The target, a phage protein: MDFEFGFRTLWPIATAAFWFWVNGISGRLKEADKRIDDLKEELHAVKLSYHTKADAKADSTNIAAALERIENKLEKVNEKLDRKADKS

The starting design, a 90-residue minibinder: SEIMEIARRIKRKVARNGRDAAARLAKSGSRKEALEAILQHPSNVDSNMDIVLANAAVQEENGKDPKLTRRIKRAVASANDHVDEIEDLL

The site is a helical stretch of the target running from about Ala56 to Ala85. Along it, Ile63, Leu67, Ile70, Leu74, Val77 and Leu81 form a hydrophobic stripe, bordered by acidic residues such as Glu71, Glu75 and Asp82 and by the basic Lys73, Lys80 and Lys84. The binder lays its first and third helices along this stripe.

All structures and outcomes here are computed predictions, not experimental measurements. Each mutant is made from the best design so far, the incumbent, and compared with it. Substitutions always refer to the binder.

## Mutant 1: positions 20 and 24

The pair p.Asp20Lys/p.Arg24Leu is expected to enhance affinity, and this mutant becomes the incumbent. In helix 1, Asp20 only grazes target Leu81, whereas lysine packs against it, hydrogen-bonds to target Asn78 and forms a salt bridge with target Asp82. Leu24 gives up arginine's hydrogen bonds to the target backbone, but rests against target Leu81, Lys84 and Ala85 without putting a positive charge beside that lysine. Both substitutions plausibly improve the charge match, though their effects cannot be separated.

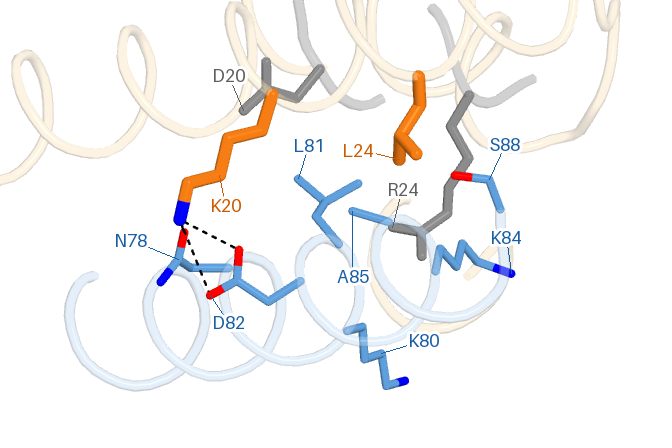
The p.Asp20Lys/p.Arg24Leu substitutions, with old side chains gray, new ones orange, and target residues including Asn78, Leu81, Asp82 and Lys84 blue. Dashes in these pictures mark polar contacts in a single prediction; only those that persist from model to model count as bonds in the text.

## Mutant 2: positions 20 and 86

With p.Lys20Asn/p.Ile86Leu the modelled interface deteriorates, so the incumbent stays. The short, neutral Asn20 loses the hydrogen bond to target Asn78 and the salt bridge to target Asp82. In helix 3, Leu86 meets target Val77 just as isoleucine does, which makes the missing lysine the likelier cause.

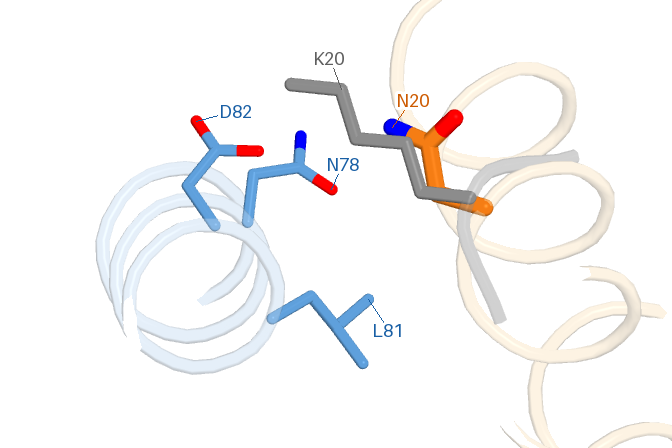
The p.Lys20Asn substitution beside target Asn78, Leu81 and Asp82.

## Mutant 3: positions 9 and 86

Combining p.Arg9Leu/p.Ile86Tyr brings a large predicted loss, and neither is kept. In the incumbent, Arg9 of helix 1 forms a salt bridge with target Glu71, and Ile86 lies against target Val77. The mutant cannot be placed reliably on the target, so there are no new contacts to read. Leucine cannot pair with a charge and tyrosine may be too bulky for its place, but this comparison cannot tell which matters.

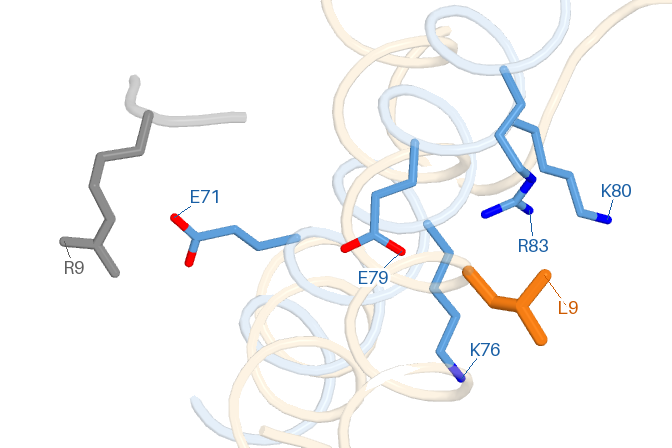
The p.Arg9Leu substitution, overlaid on the incumbent's pose, with target Glu71, Lys76, Glu79, Lys80 and Arg83.

## Mutant 4: positions 6 and 87

The p.Ile6Tyr/p.Glu87Asp pair is predicted to be tolerated, without displacing the incumbent. In helix 1, Tyr6 keeps isoleucine's contacts with target Leu67 and Glu68 but loses target Ala64. In helix 3, Asp87 trades packing against target Lys73 for a salt bridge with target Lys80. These changes may be minor, or may cancel.

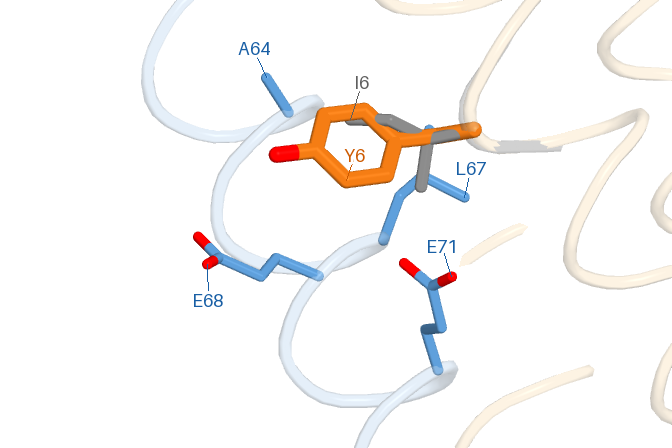
The p.Ile6Tyr substitution among target Ala64, Leu67, Glu68 and Glu71.

## Mutant 5: position 87

On its own, p.Glu87Leu leaves predicted affinity about the same and is not retained. Glu87 touches target Lys73 and has a backbone hydrogen bond with target Lys80. Leucine loses that bond but spreads over target Lys73, Lys76 and Val77. Lysines have long hydrocarbon stems beneath their charges, which may explain why this spot accepts both acidic and nonpolar side chains.

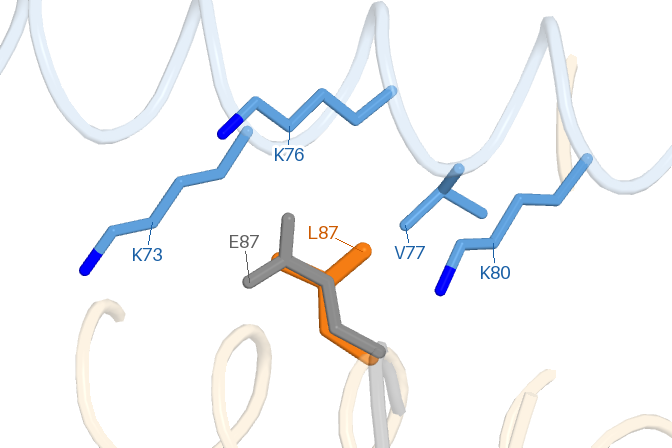
The p.Glu87Leu substitution facing target Lys73, Lys76, Val77 and Lys80.

## Mutant 6: positions 24 and 90

The mutant p.Leu24Val/p.Leu90Tyr is inferior by the score and is set aside. The shorter Val24 keeps target Ala85 but no longer reaches target Leu81 or Lys84. At the binder's C-terminus, Tyr90 retains target Lys80 and Lys84 while losing target Val77. Each substitution withdraws packing from the hydrophobic stripe, so either could be responsible.

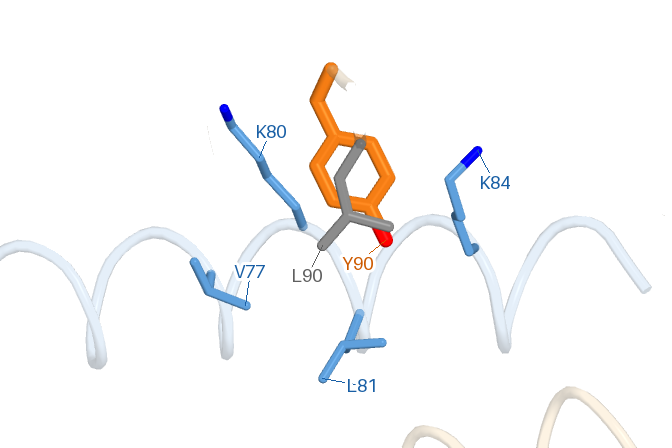
The p.Leu90Tyr substitution near target Val77, Lys80, Leu81 and Lys84.

## Mutant 7: positions 31 and 64

With p.Arg31Asp/p.Lys64Pro, both in loops, the modelled interface improves and the mutant takes over as incumbent. Arg31 has no stable partner, whereas aspartate packs against target Lys84 and forms a salt bridge with it. Pro64 stays against target Ala56 but loses lysine's hydrogen bond to target Ser60. The gain could come from the new charge pair, from proline stiffening its loop, or from both.

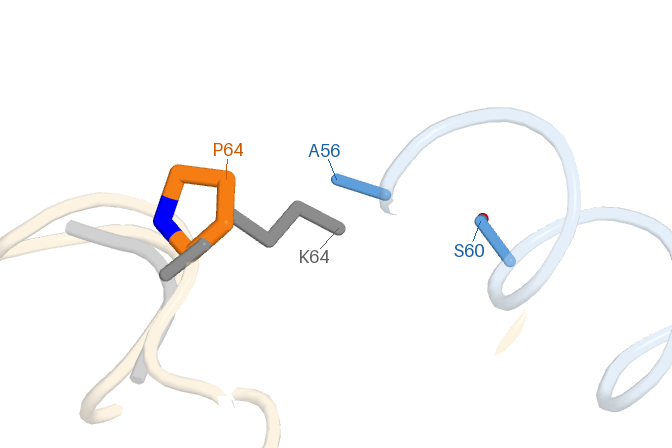
The p.Lys64Pro substitution beside target Ala56 and Ser60.

## Mutant 8: positions 20 and 83

Together, p.Lys20Glu/p.Val83Leu are expected to reduce affinity, and both are dropped. Glu20 hydrogen-bonds to the backbone of target Asp82, but it replaces a salt bridge to that residue with like charges and loses lysine's bond to target Asn78. In helix 3, Leu83 keeps valine's contacts and adds target Ile70. Repulsion at position 20 is the simpler explanation, although position 83 is not tested alone.

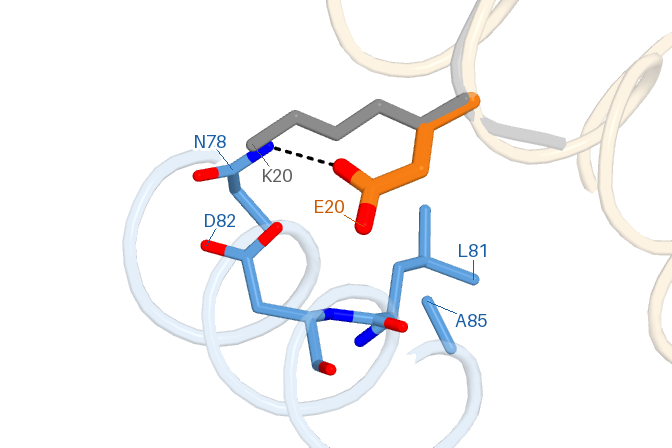
The p.Lys20Glu substitution with target Asn78, Leu81, Asp82 and Ala85.

## Mutant 9: positions 35 and 84

The pair p.Leu35Lys/p.Asp84Gly is predicted to be neutral, leaving the incumbent in place. In helix 2, Lys35 gives up only a glancing contact with target Leu81. In helix 3, Gly84 removes a salt bridge to target Lys73, and the bridge from binder Asp31 to target Lys84 also disappears. Neither bridge seems essential, perhaps because water competes well for charges at an interface's edge.

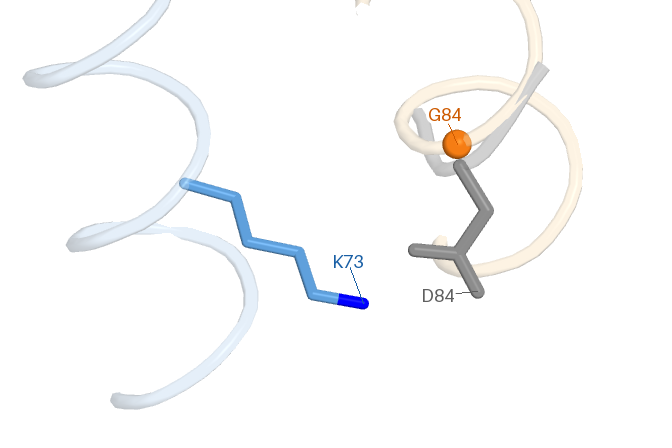
The p.Asp84Gly substitution opposite target Lys73.

## Mutant 10: positions 31 and 69

For p.Asp31Tyr/p.Thr69Lys the result is a predicted loss, and the incumbent stands. Tyr31 still touches target Lys84 but cannot form a salt bridge. In helix 3, Lys69 keeps threonine's contact with target Asp59 and adds a hydrogen bond to the backbone of target Ala56. Since mutant 9 loses the same bridge without penalty, the contacts do not fully explain this result.

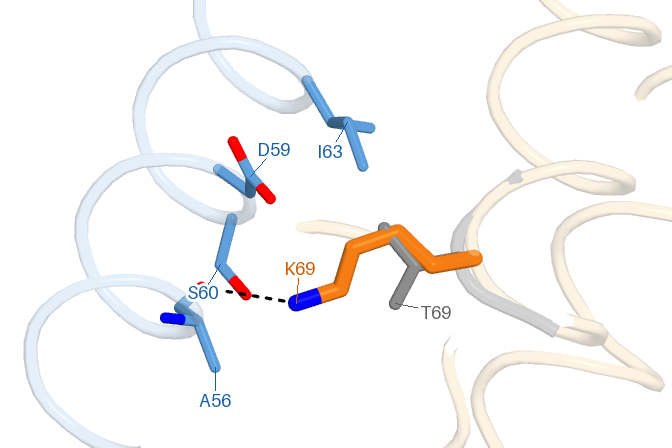
The p.Thr69Lys substitution near target Ala56, Asp59, Ser60 and Ile63.

## Mutant 11: positions 16 and 27

The helix 1 substitutions p.Arg16Met/p.Lys27Leu are predicted to be damaging and are not carried forward. Arg16 forms a salt bridge with target Glu75 and a hydrogen bond with target Asn78, while methionine merely brushes the latter. Leu27 loses lysine's contact with target Ser88. The arginine's polar interactions look like the greater sacrifice.

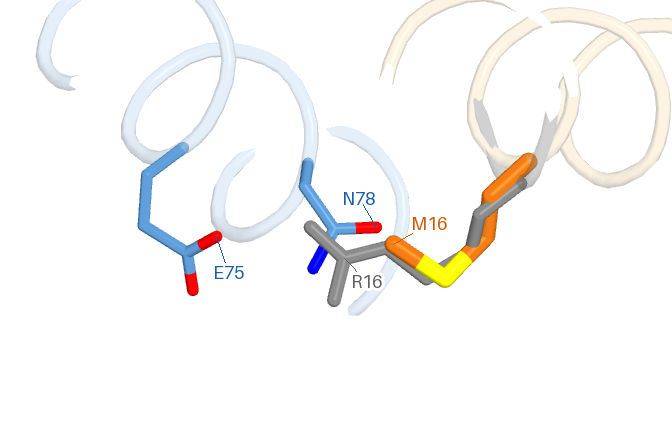
The p.Arg16Met substitution beside target Glu75 and Asn78.

## Mutant 12: position 16

The single substitution p.Arg16Pro is expected to reduce affinity, so the incumbent remains. Proline holds neither target Glu75 nor Asn78, and nearby binder Lys13 slips off target Leu74. Lost polar contacts would account for both mutants at position 16. Proline, which lacks a backbone amide hydrogen, may also distort helix 1.

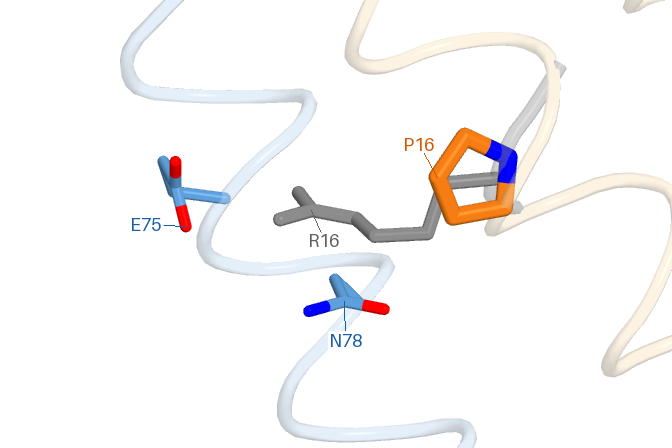
The p.Arg16Pro substitution with target Glu75 and Asn78.

## Mutant 13: position 42

Alone, p.Pro42Leu is predicted to be advantageous, and it enters the incumbent. Pro42, in helix 2, makes no lasting contact with the target, and leucine only skims target Leu74. Elsewhere binder Leu90 gains target Leu81, while some other packing is lost. Direct contact thus explains little, and the benefit may come from relieving a helix of its proline.

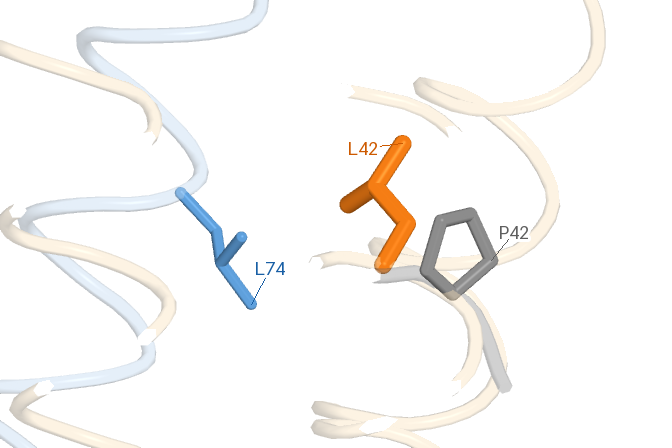
The p.Pro42Leu substitution near target Leu74.

## Mutant 14: positions 9 and 87

The mutant p.Arg9Asn/p.Glu87Asp is about level by the score and is not adopted. Asn9 scarcely reaches target Glu71, losing arginine's salt bridge, while Asp87 leaves target Lys73 to pair with target Lys76 and Lys80. Either the new bridges compensate, or the old one contributes little.

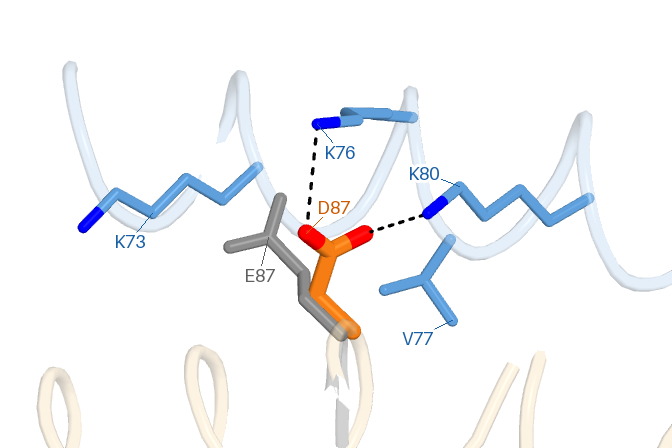
The p.Glu87Asp substitution facing target Lys73, Lys76, Val77 and Lys80.

## Mutant 15: positions 9 and 27

With p.Arg9Leu/p.Lys27Gly, predicted affinity hardly moves and the incumbent holds. Leu9 lies against target Glu71 without a salt bridge, and Gly27 loses only faint contacts with target Ala85 and Ser88. Tolerance of Leu9 here points to Tyr86 as the likely problem in mutant 3, though the backgrounds differ. Likewise, the dispensable Lys27 points to position 16 in mutant 11.

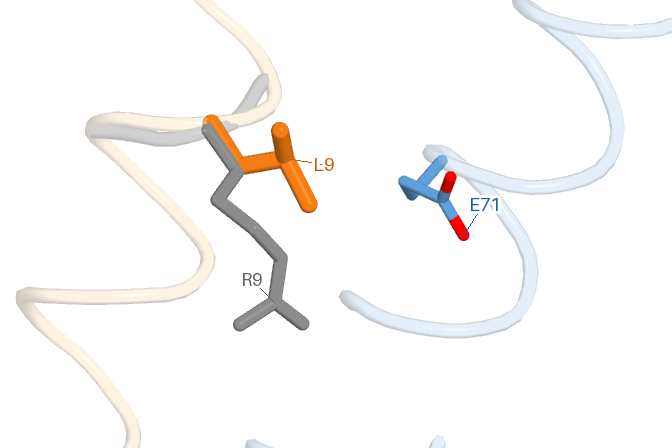
The p.Arg9Leu substitution opposite target Glu71.

## Mutant 16: positions 6 and 27

The pair p.Ile6Thr/p.Lys27Tyr is predicted to be tolerated but is not kept. The smaller Thr6 loses target Ala64 and Glu68 while retaining target Leu67, and Tyr27 finds no stable partner. Isoleucine, tyrosine and threonine at position 6 all reach target Leu67, which may be all that is needed there.

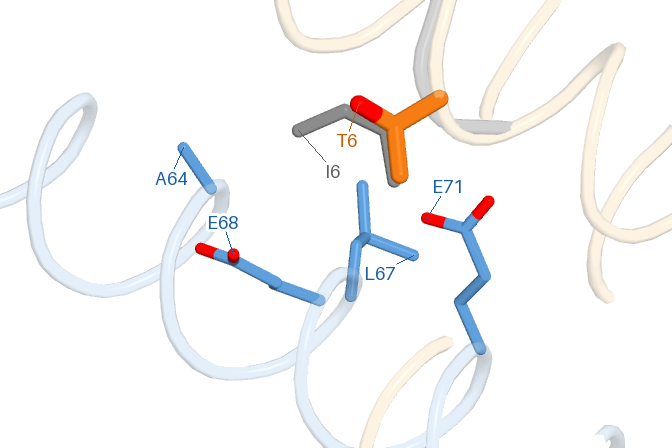
The p.Ile6Thr substitution among target Ala64, Leu67, Glu68 and Glu71.

## Mutant 17: positions 2 and 42

Introducing p.Glu2Phe/p.Leu42Ser gives no clear predicted gain or loss, and the incumbent is unchanged. At the start of helix 1, Phe2 keeps the contact with target Ala64 and removes a like charge near target Glu68. Ser42 loses leucine's light touch on target Leu74. Unless the two offset each other, this supports the idea that position 42 benefits mainly from not being proline.

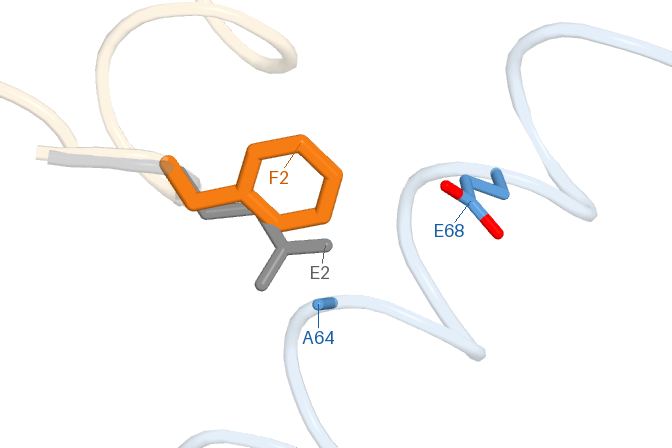
The p.Glu2Phe substitution beside target Ala64 and Glu68.

## The resulting design

The best design is mutant 13, which carries p.Asp20Lys/p.Arg24Leu/p.Arg31Asp/p.Pro42Leu/p.Lys64Pro. It is far superior to the starting design by the score, and its interface is predicted with confidence.

Its sequence: SEIMEIARRIKRKVARNGRKAAALLAKSGSDKEALEAILQHLSNVDSNMDIVLANAAVQEENGPDPKLTRRIKRAVASANDHVDEIEDLL

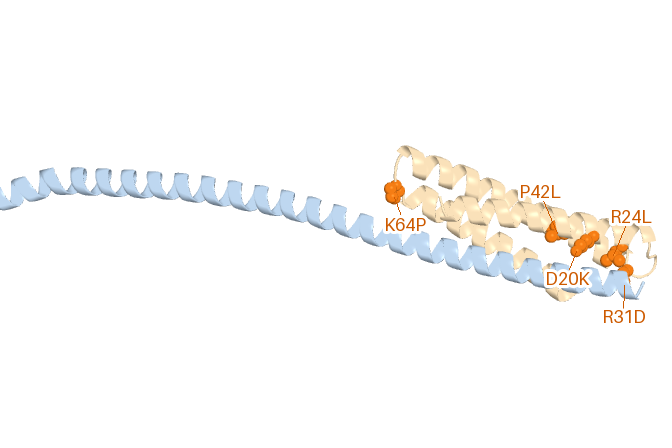
The whole final complex, with the target pale blue, the binder pale orange and side chains that differ from the start as orange spheres.

## What the target wants

The predictions favor nonpolar cover along the target's stripe. Binder Ile3, Ile10, Val14, Met49, Ile72, Val76 and Val83 cover target Ile63 through Leu74, although most of these are never varied. Farther along, binder Ile86 and Leu90 meet target Val77, and binder Leu24 lies against target Lys84 and Ala85. Medium-sized aliphatic side chains appear to suit these three positions.

Beside the stripe, the predictions favor long, positive side chains at binder positions 16 and 20, facing target Glu75, Asn78 and Asp82. Aspartate at 31 and proline at 64 are favored as a pair in the binder's loops, while its positions 2, 6, 9, 27, 35, 84 and 87 accept the alternatives tried.

The most direct warning is against proline at the binder's helical positions 16 and 42. With less certainty, because the evidence comes from paired substitutions, the predictions also disfavor methionine at 16, a short or acidic residue at 20, valine at 24, and tyrosine at 31, 90 and especially 86.